The starting design was a 64-residue minibinder that laid two helices against its target, a putative restriction endonuclease from Bacteroidota.

Target: MAIQAIEITEIETPLEEAMSLNHSRLIYRLSILLSQYDERFDIMPELELELRAGRSKPDLSIFQNLSFNWKEDIIRYTEPPITAIEILSPTQAYDALTGKIWKIYFPSNVHSAWIVMPSIQTIQLFLPNQPVQNFTECVFIDPITDITIDLRALFK

Starting binder: QRDEDYERQMENLRRVFESMLREAQEHGYEEPLEEFAGFDPDNSLEELIEFIQQFQRFINEEQQ

Predicted structure:
């Protein structure tokens, strides 16, 4: 069978799906800083989730005691992470991210969530039944995991 | 599309700033909200970022 001629069209990544420069950088920076916790936690960039309250893909998620079968992969992981991390990019509404936290993550038994805001170099910590905490130019701490991040080291 | 991204970033920062105000109230910070009357809708995104960061530094330096 002859190969069909492909109609060539300009392919553009939709802006909501495009990862920005700072967003991409911060996934890397967070992964580096979080790697010190590798013996206690499994740090998972870009893992698609199908949780009890809905589907979502945190920019990073933190699990404990994951097992990996390199011969048999899993599409859309179904167990909740301990922590879900979202990085706010220019193409996303803040309320869409807080909506994920309150309507998907916490009802699905995720225990903490972070929103990283690059433009003001801030992490917001969300805990169930507690007001949002803002961390800027300090050592961030998540009391669920005792993970700390020096925010001055993160935004590089 | 770029105008939408710009306005979205402006609105995001306004919502985050509201969160910061609520946090300050819950930690006993009772300064009047008139400090934010200068939150001019004509500010550029960069000016809004600087304003929020100045507020953040002020709050971080308060012990109470």
């Amino acid at each position: 069978m002859a190969i069909q001629a492909i109609e060539i069209t300009e392919i553009e990544t939709p802006l909501e799906e495009a990862m920005s420069l700072n967003h991409s950088r911060l996934i890397y920076r967070l992964s580096i800083l979080l790697s010190q916790y590798d013996e206690r936690f499994d740090i998972m960039p870009e893992l698609e989730l199908e949780l009890r309250a809905g589907r979502s893909k945190p920019d990073l998620s933190i699990f404990q005691n994951l097992s990996f079968n390199w011969k048999e992969d899993i599409i859309r992981y179904t167990e909740p992470p301990i922590t879900a991390i979202e990085i706010l990019s220019p193409t996303q509404a803040y309320d869409a991210l807080t909506g994920k936290i309150w309507k998907i993550y916490f009802p699905s038994n995720v225990h903490s969530a972070w929103i990283v805001m690059p433009s003001i170099q801030t992490i917001q910590l969300f805990l169930p039944n507690q007001p949002v905490q803002n961390f800027t130019e300090c050592v961030f701490i998540d009391p669920i995991t005792d993970i700390t991040i020096d925010l001055r080291a993160l935004f590089k | 599309q770029r105008d939408e991204d710009y306005e979205r970033q402006m609105e995001n920062l306004r919502r985050v700033f509201e969160s910061m105000l609520r946090e300050a109230q819950e930690h006993g910070y009772e300064e009047p909200l008139e400090e934010f009357a200068g939150f001019d809708p004509d500010n550029s995104l960069e000016e809004l970022i600087e304003f929020i960061q100045q507020f953040q530094r002020f709050i971080n330096e308060e012990q109470q």

On the binder's first helix, Arg8 and Asn12 hydrogen-bonded to the target backbone along Pro90 to Tyr94, Val16 rested against Tyr94 and Met117, and Glu23 reached Asn134. The second helix covered target Ile120 and extended to Thr136 and Glu137. Below, residues numbered above 64 always belong to the target. All structures and outcomes here were computed, and none was checked by experiment.

## Mutant 1

N12Q with Q56L left predicted binding essentially unchanged, so the starting design remained the incumbent, the best so far and the parent of the next mutant. The longer Gln12 bonded to the backbone of target Ser89 instead of Tyr94. Leu56 replaced hydrogen bonds to Thr122 and Thr136 with packing.

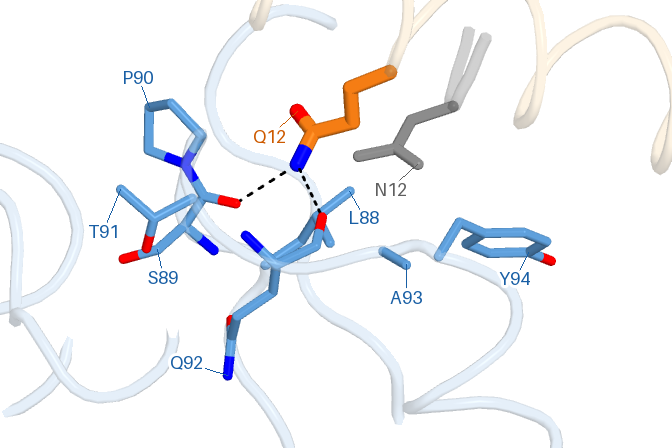
N12Q by target Ser89, Gln92 and Tyr94, with the old side chain gray, the new one orange and target residues blue. Here and below, any dashes link polar atoms that lie close in one sampled model; the text goes by what most predictions agree on, which may be fewer bonds.

## Mutant 2

D5F with N12Y brought a large predicted loss. The binder could not be placed reliably. Asp5 had only grazed the target, whereas Asn12 had fitted against its backbone, so a bulky ring at 12 is the likelier cause.

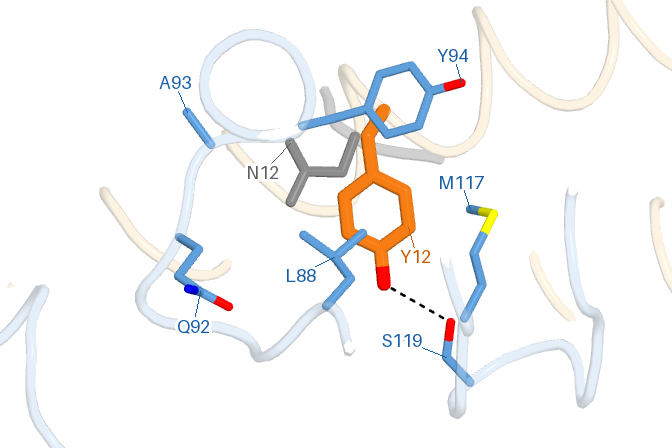
N12Y near target Leu88, Gln92 and Tyr94.

## Mutant 3

R15Q, M20Q and E23Q together improved predicted binding and were carried forward. Gln20 added a hydrogen bond to target Thr122 that methionine had lacked, and Gln23 preserved the bonds to Asn134. Gln15 stayed against Tyr94 but gave up the salt bridge to Asp95. Amides may suit these polar target strands, though no change was tested alone.

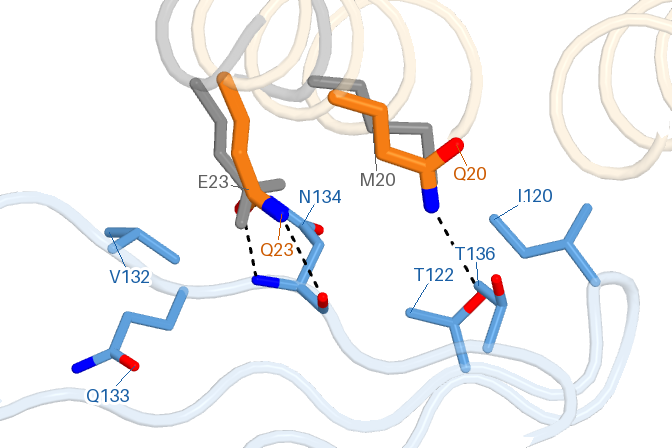
E23Q and M20Q with target Thr122 and Asn134.

## Mutant 4

R8V and N12H were predicted to be tolerated, without displacing the incumbent. The binder shifted, and both positions lost their bonds to the target backbone. Val8 lay against Pro90 and Thr91, while new hydrogen bonds from His12 to Ser119 and from Gln15 to Tyr94 perhaps compensated.

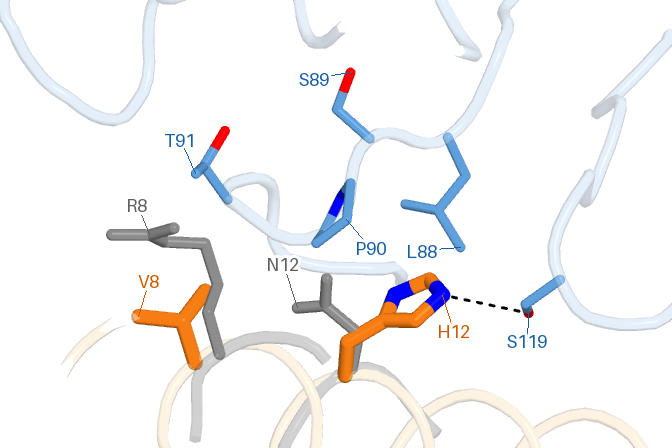
N12H and R8V by target Pro90, Thr91 and Ser119, with the old binder laid onto the new pose.

## Mutant 5

Q23L with N60D made little predicted difference, and the incumbent stayed. Leu23 traded hydrogen bonds with target Asn134 for nonpolar contact with Val132. Asp60 kept asparagine's bond to Thr136 but brought a negative charge near Glu137.

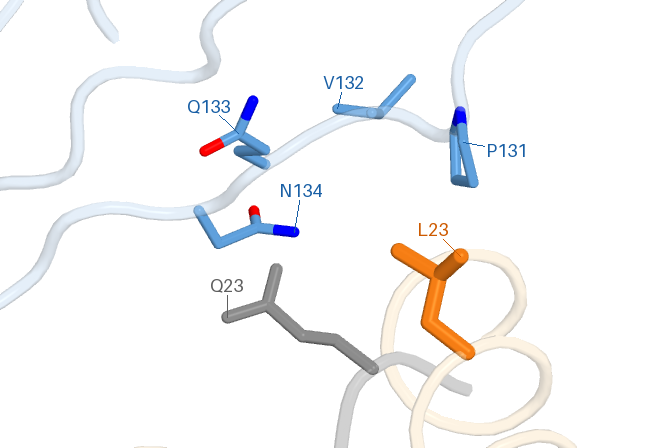
Q23L beside target Val132 and Asn134.

## Mutant 6

M10A with N60E was superior by the score and became the incumbent. Position 10 had no lasting target contact before or after. Glu60 retained the bond to target Thr136 and leaned against Glu137 despite their like charges. These contacts do not readily explain the gain.

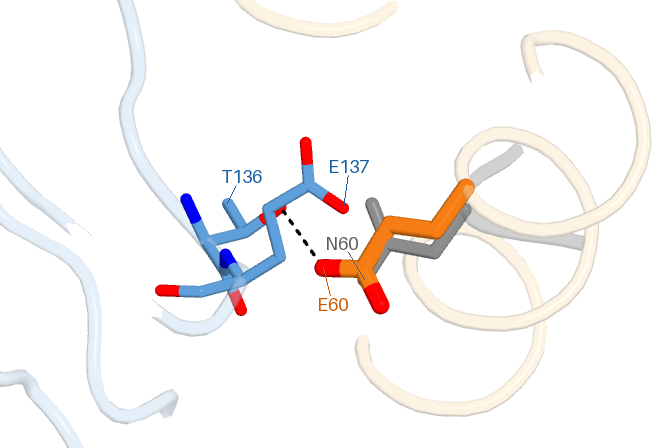
N60E with target Thr136 and Glu137.

## Mutant 7

The mutant carrying Q53R and Q54D was predicted to bind more tightly and took over as incumbent. Gln53 had only skimmed the target, but Arg53 hydrogen-bonded to the Ile120 backbone and lay along Ile120 and Gln121. Arginine's reach plausibly helped, although Asp54, without steady target contact, may have contributed indirectly.

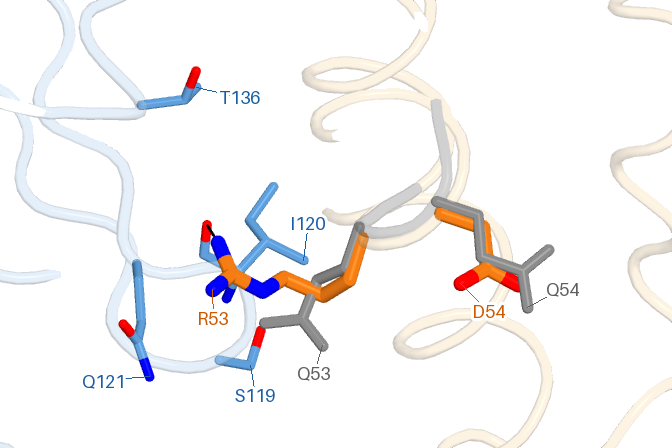
Q53R and Q54D, shown with target Ile120 and Gln121.

## Mutant 8

N12Q with I59L sharply reduced predicted binding. Gln12 again switched from target Tyr94 to Ser89, and binder Arg8 lost its bond to Pro90. Neither residue at 59 engaged the target steadily. Similar rearrangements had been tolerated in mutant 1, so the size of this loss is unexplained.

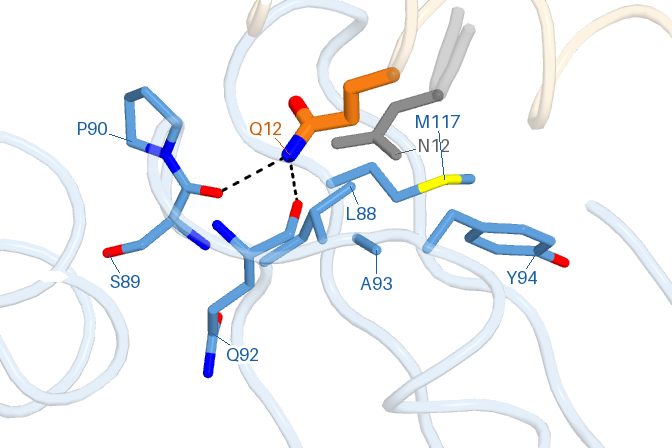
N12Q among target Leu88, Ser89 and Tyr94.

## Mutant 9

N12Q, I49E and E62Q were far inferior by the score, yielding no dependable pose. Ile49 had rested on target Ser119, where a charged replacement might be costly to bury. Glu62 had made no regular contact.

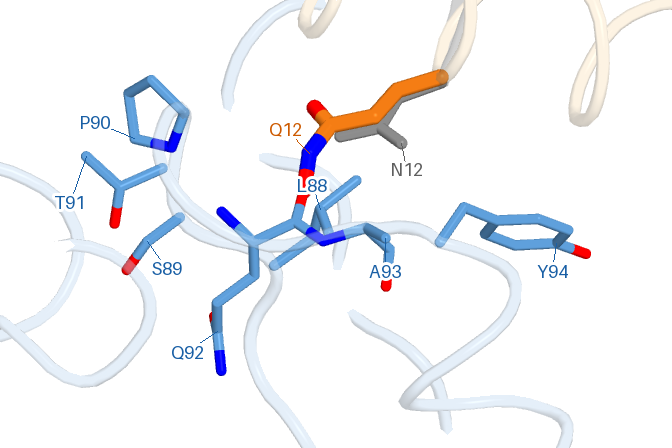
N12Q along target residues Leu88 to Tyr94.

## Mutant 10

Q1N, N12Q and V16I were predicted to be highly damaging together. The binder moved, and both Gln12 and Ile16 lost touch with target Tyr94. Ile16 also exchanged Ile120 for Leu88, suggesting that the larger side chain fitted differently. Position 1 remained off the interface.

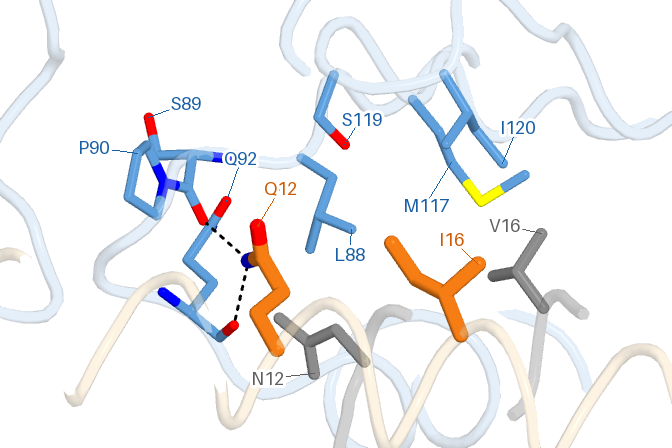
N12Q and V16I near target Leu88, Met117 and Ile120.

## Mutant 11

N12Q with I49E produced a large predicted loss. No reliable pose showed what replaced Asn12's backbone bonds or Ile49's contact with target Ser119. The loss in mutant 9 therefore did not require E62Q.

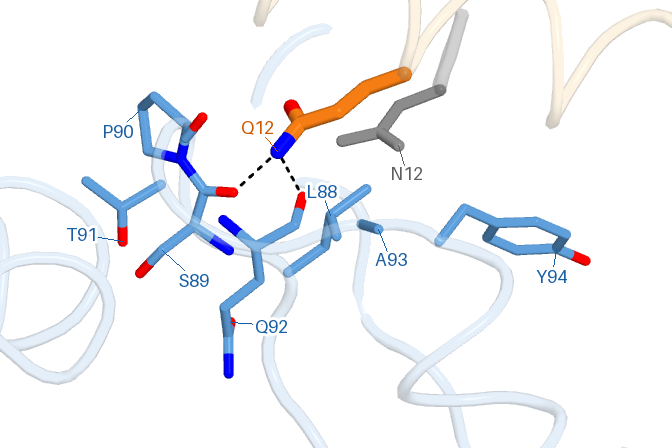
N12Q with target Ser89, Gln92 and Tyr94.

## Mutant 12

With I52L and E60K, the binder was predicted to bind more weakly. Leu52 still touched target Ile120. Lys60 removed the like-charge pairing with Glu137 and bonded to its backbone, while Arg53 gained a salt bridge there. However, Leu13 left Met117 and Gln20 lost its bond to Thr122, which may have outweighed the better charge match.

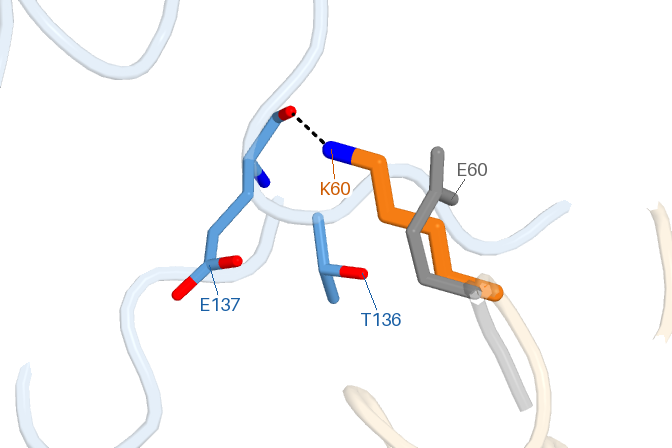
E60K beside target Thr136 and Glu137.

## Mutant 13

Predicted binding fell steeply with L13I and R53K. Ile13 lost target Met117, and Lys53 kept the positive charge but scarcely reached Ile120 and Gln121. Binder Gln20 and Gln56 also lost hydrogen bonds. Side-chain shape seems to matter at one or both positions.

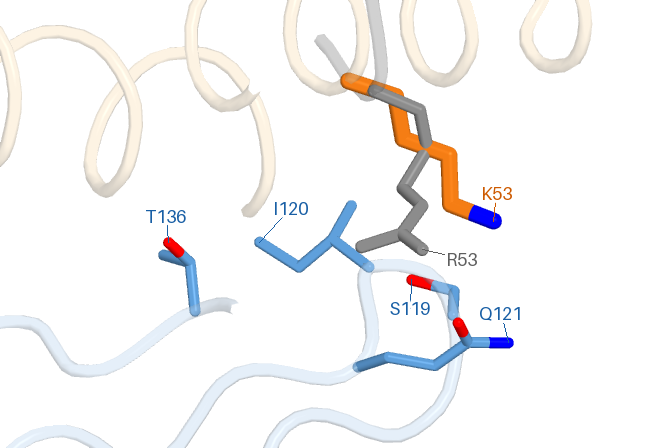
R53K by target Ile120 and Gln121.

## Mutant 14

Q20L, R53H and Q56L gave a mutant far inferior by the score. In a shifted pose, His53 held the target Ile120 backbone but no longer touched Gln121. The leucines could not reproduce the glutamines' hydrogen bonds to Thr122 and Ile120, a plausible source of the loss.

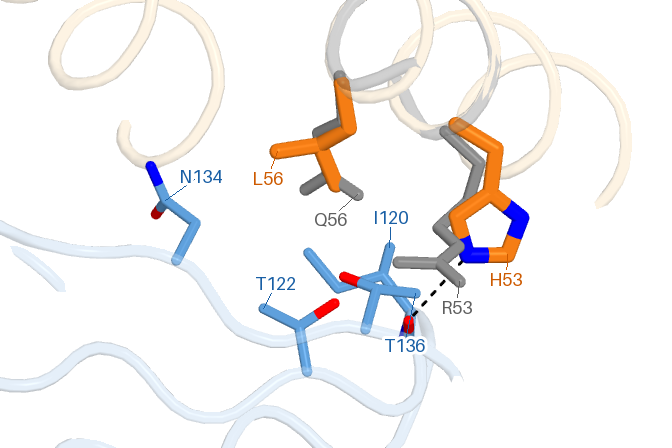
Q56L and R53H by target Ile120, Thr122 and Asn134, with the old binder laid onto the new pose.

## Mutant 15

L13W, S19E and R53D were predicted to be severely damaging, leaving the binder's placement uncertain. Leu13 had touched target Met117, Ser19 had bonded to Gln124 and Asn134, and Arg53 had held Ile120. Added bulk or negative charge could have disrupted any of these.

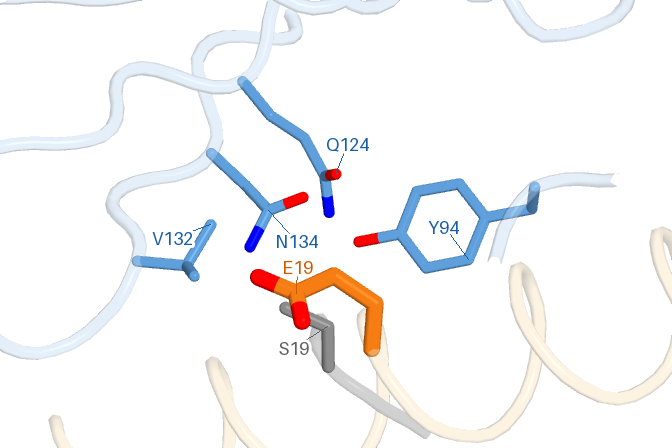
S19E near target Gln124 and Asn134, with the mutant laid onto the earlier design's pose.

## Mutant 16

Q15N with I49V greatly reduced predicted binding. The shorter side chains still met target Tyr94 and Ser119 respectively, and Val49 added Ile120, so local contacts explain little. Elsewhere, binder Arg8 slipped off Gln92 and Ala93, and Leu13 off Met117.

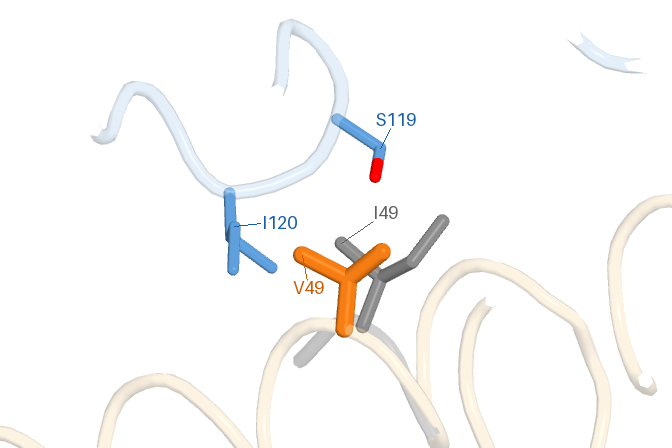
I49V with target Ser119 and Ile120.

## Mutant 17

A large predicted loss followed I49N, Q56S and E60K. Asn49 gained a hydrogen bond to target Ser119, and Lys60, Arg53 and Arg57 engaged Glu137. Yet the short Ser56 lost glutamine's bonds to Ile120 and Thr122, while Arg53 and Gln20 lost theirs too, suggesting that this network mattered more.

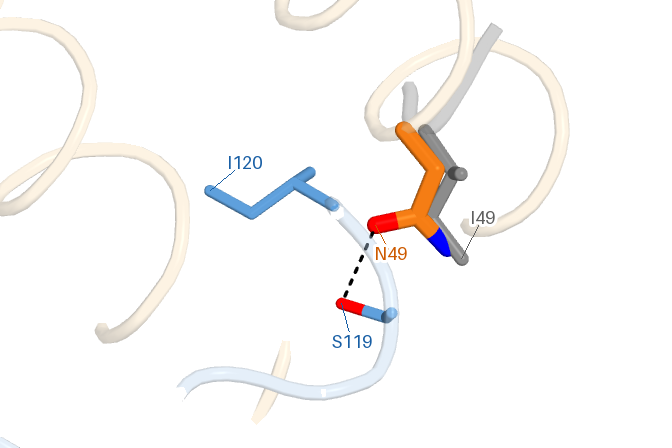
I49N beside target Ser119 and Ile120.

## Mutant 18

The Q20R and I49M mutant was predicted to bind much more weakly. Arg20 stayed against target Asn134 but lost the bond to Thr122. Met49 added contact with Ile120, while Gln56 lost its backbone bond there and Leu13 left Met117. The longer side chains may have unsettled their neighbours.

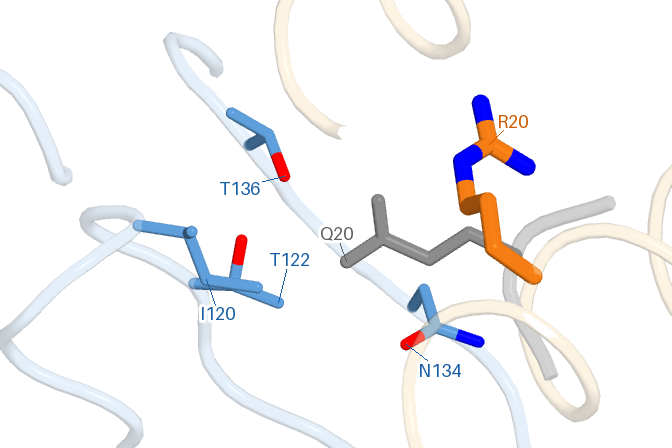
Q20R near target Thr122 and Asn134.

## What the predictions favor

Mutant 7 was the best overall, far superior to the start by the score and with a confidently modelled interface. It carried M10A, R15Q, M20Q, E23Q, Q53R, Q54D and N60E.

Final binder: QRDEDYERQAENLRQVFESQLRQAQEHGYEEPLEEFAGFDPDNSLEELIEFIRDFQRFIEEEQQ

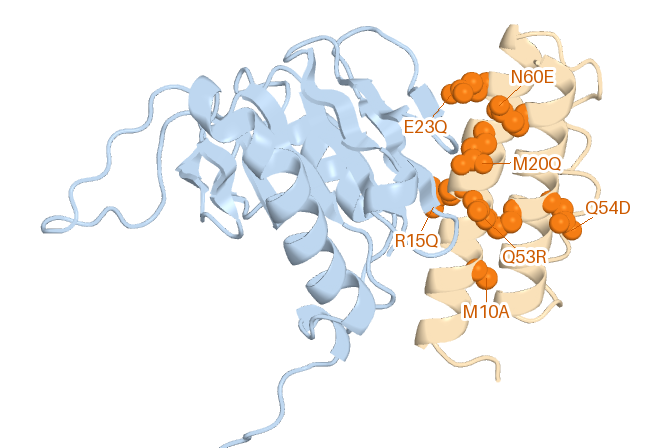
The final complex, with the target pale blue, the binder pale orange and side chains that differ from the start as orange spheres.

The predictions favor a binder that combines hydrogen bonds to the target backbone with compact nonpolar packing. On the first helix, that means Arg8 and Asn12 along target Pro90 to Tyr94, Leu13 and Val16 against Met117, and neutral polar Ser19, Gln20 and Gln23 facing Thr122, Gln124 and Asn134. On the second, it means isoleucines at 49 and 52 over Ser119 and Ile120, with long hydrogen-bonding side chains, Arg53 and Gln56, reaching the Ile120 backbone. Some alternatives were tolerated, including Val8 with His12, and Leu23 with Asp60.

The predictions disfavor combinations that put large aromatics at 12 or 13, replace Ile49 or Arg53, or give up Gln20's bond to target Thr122. Gln12 usually accompanied large losses, and neither mutant pairing Lys60 with target Glu137 gained. Because changes came in groups, these preferences for individual positions remain inferences.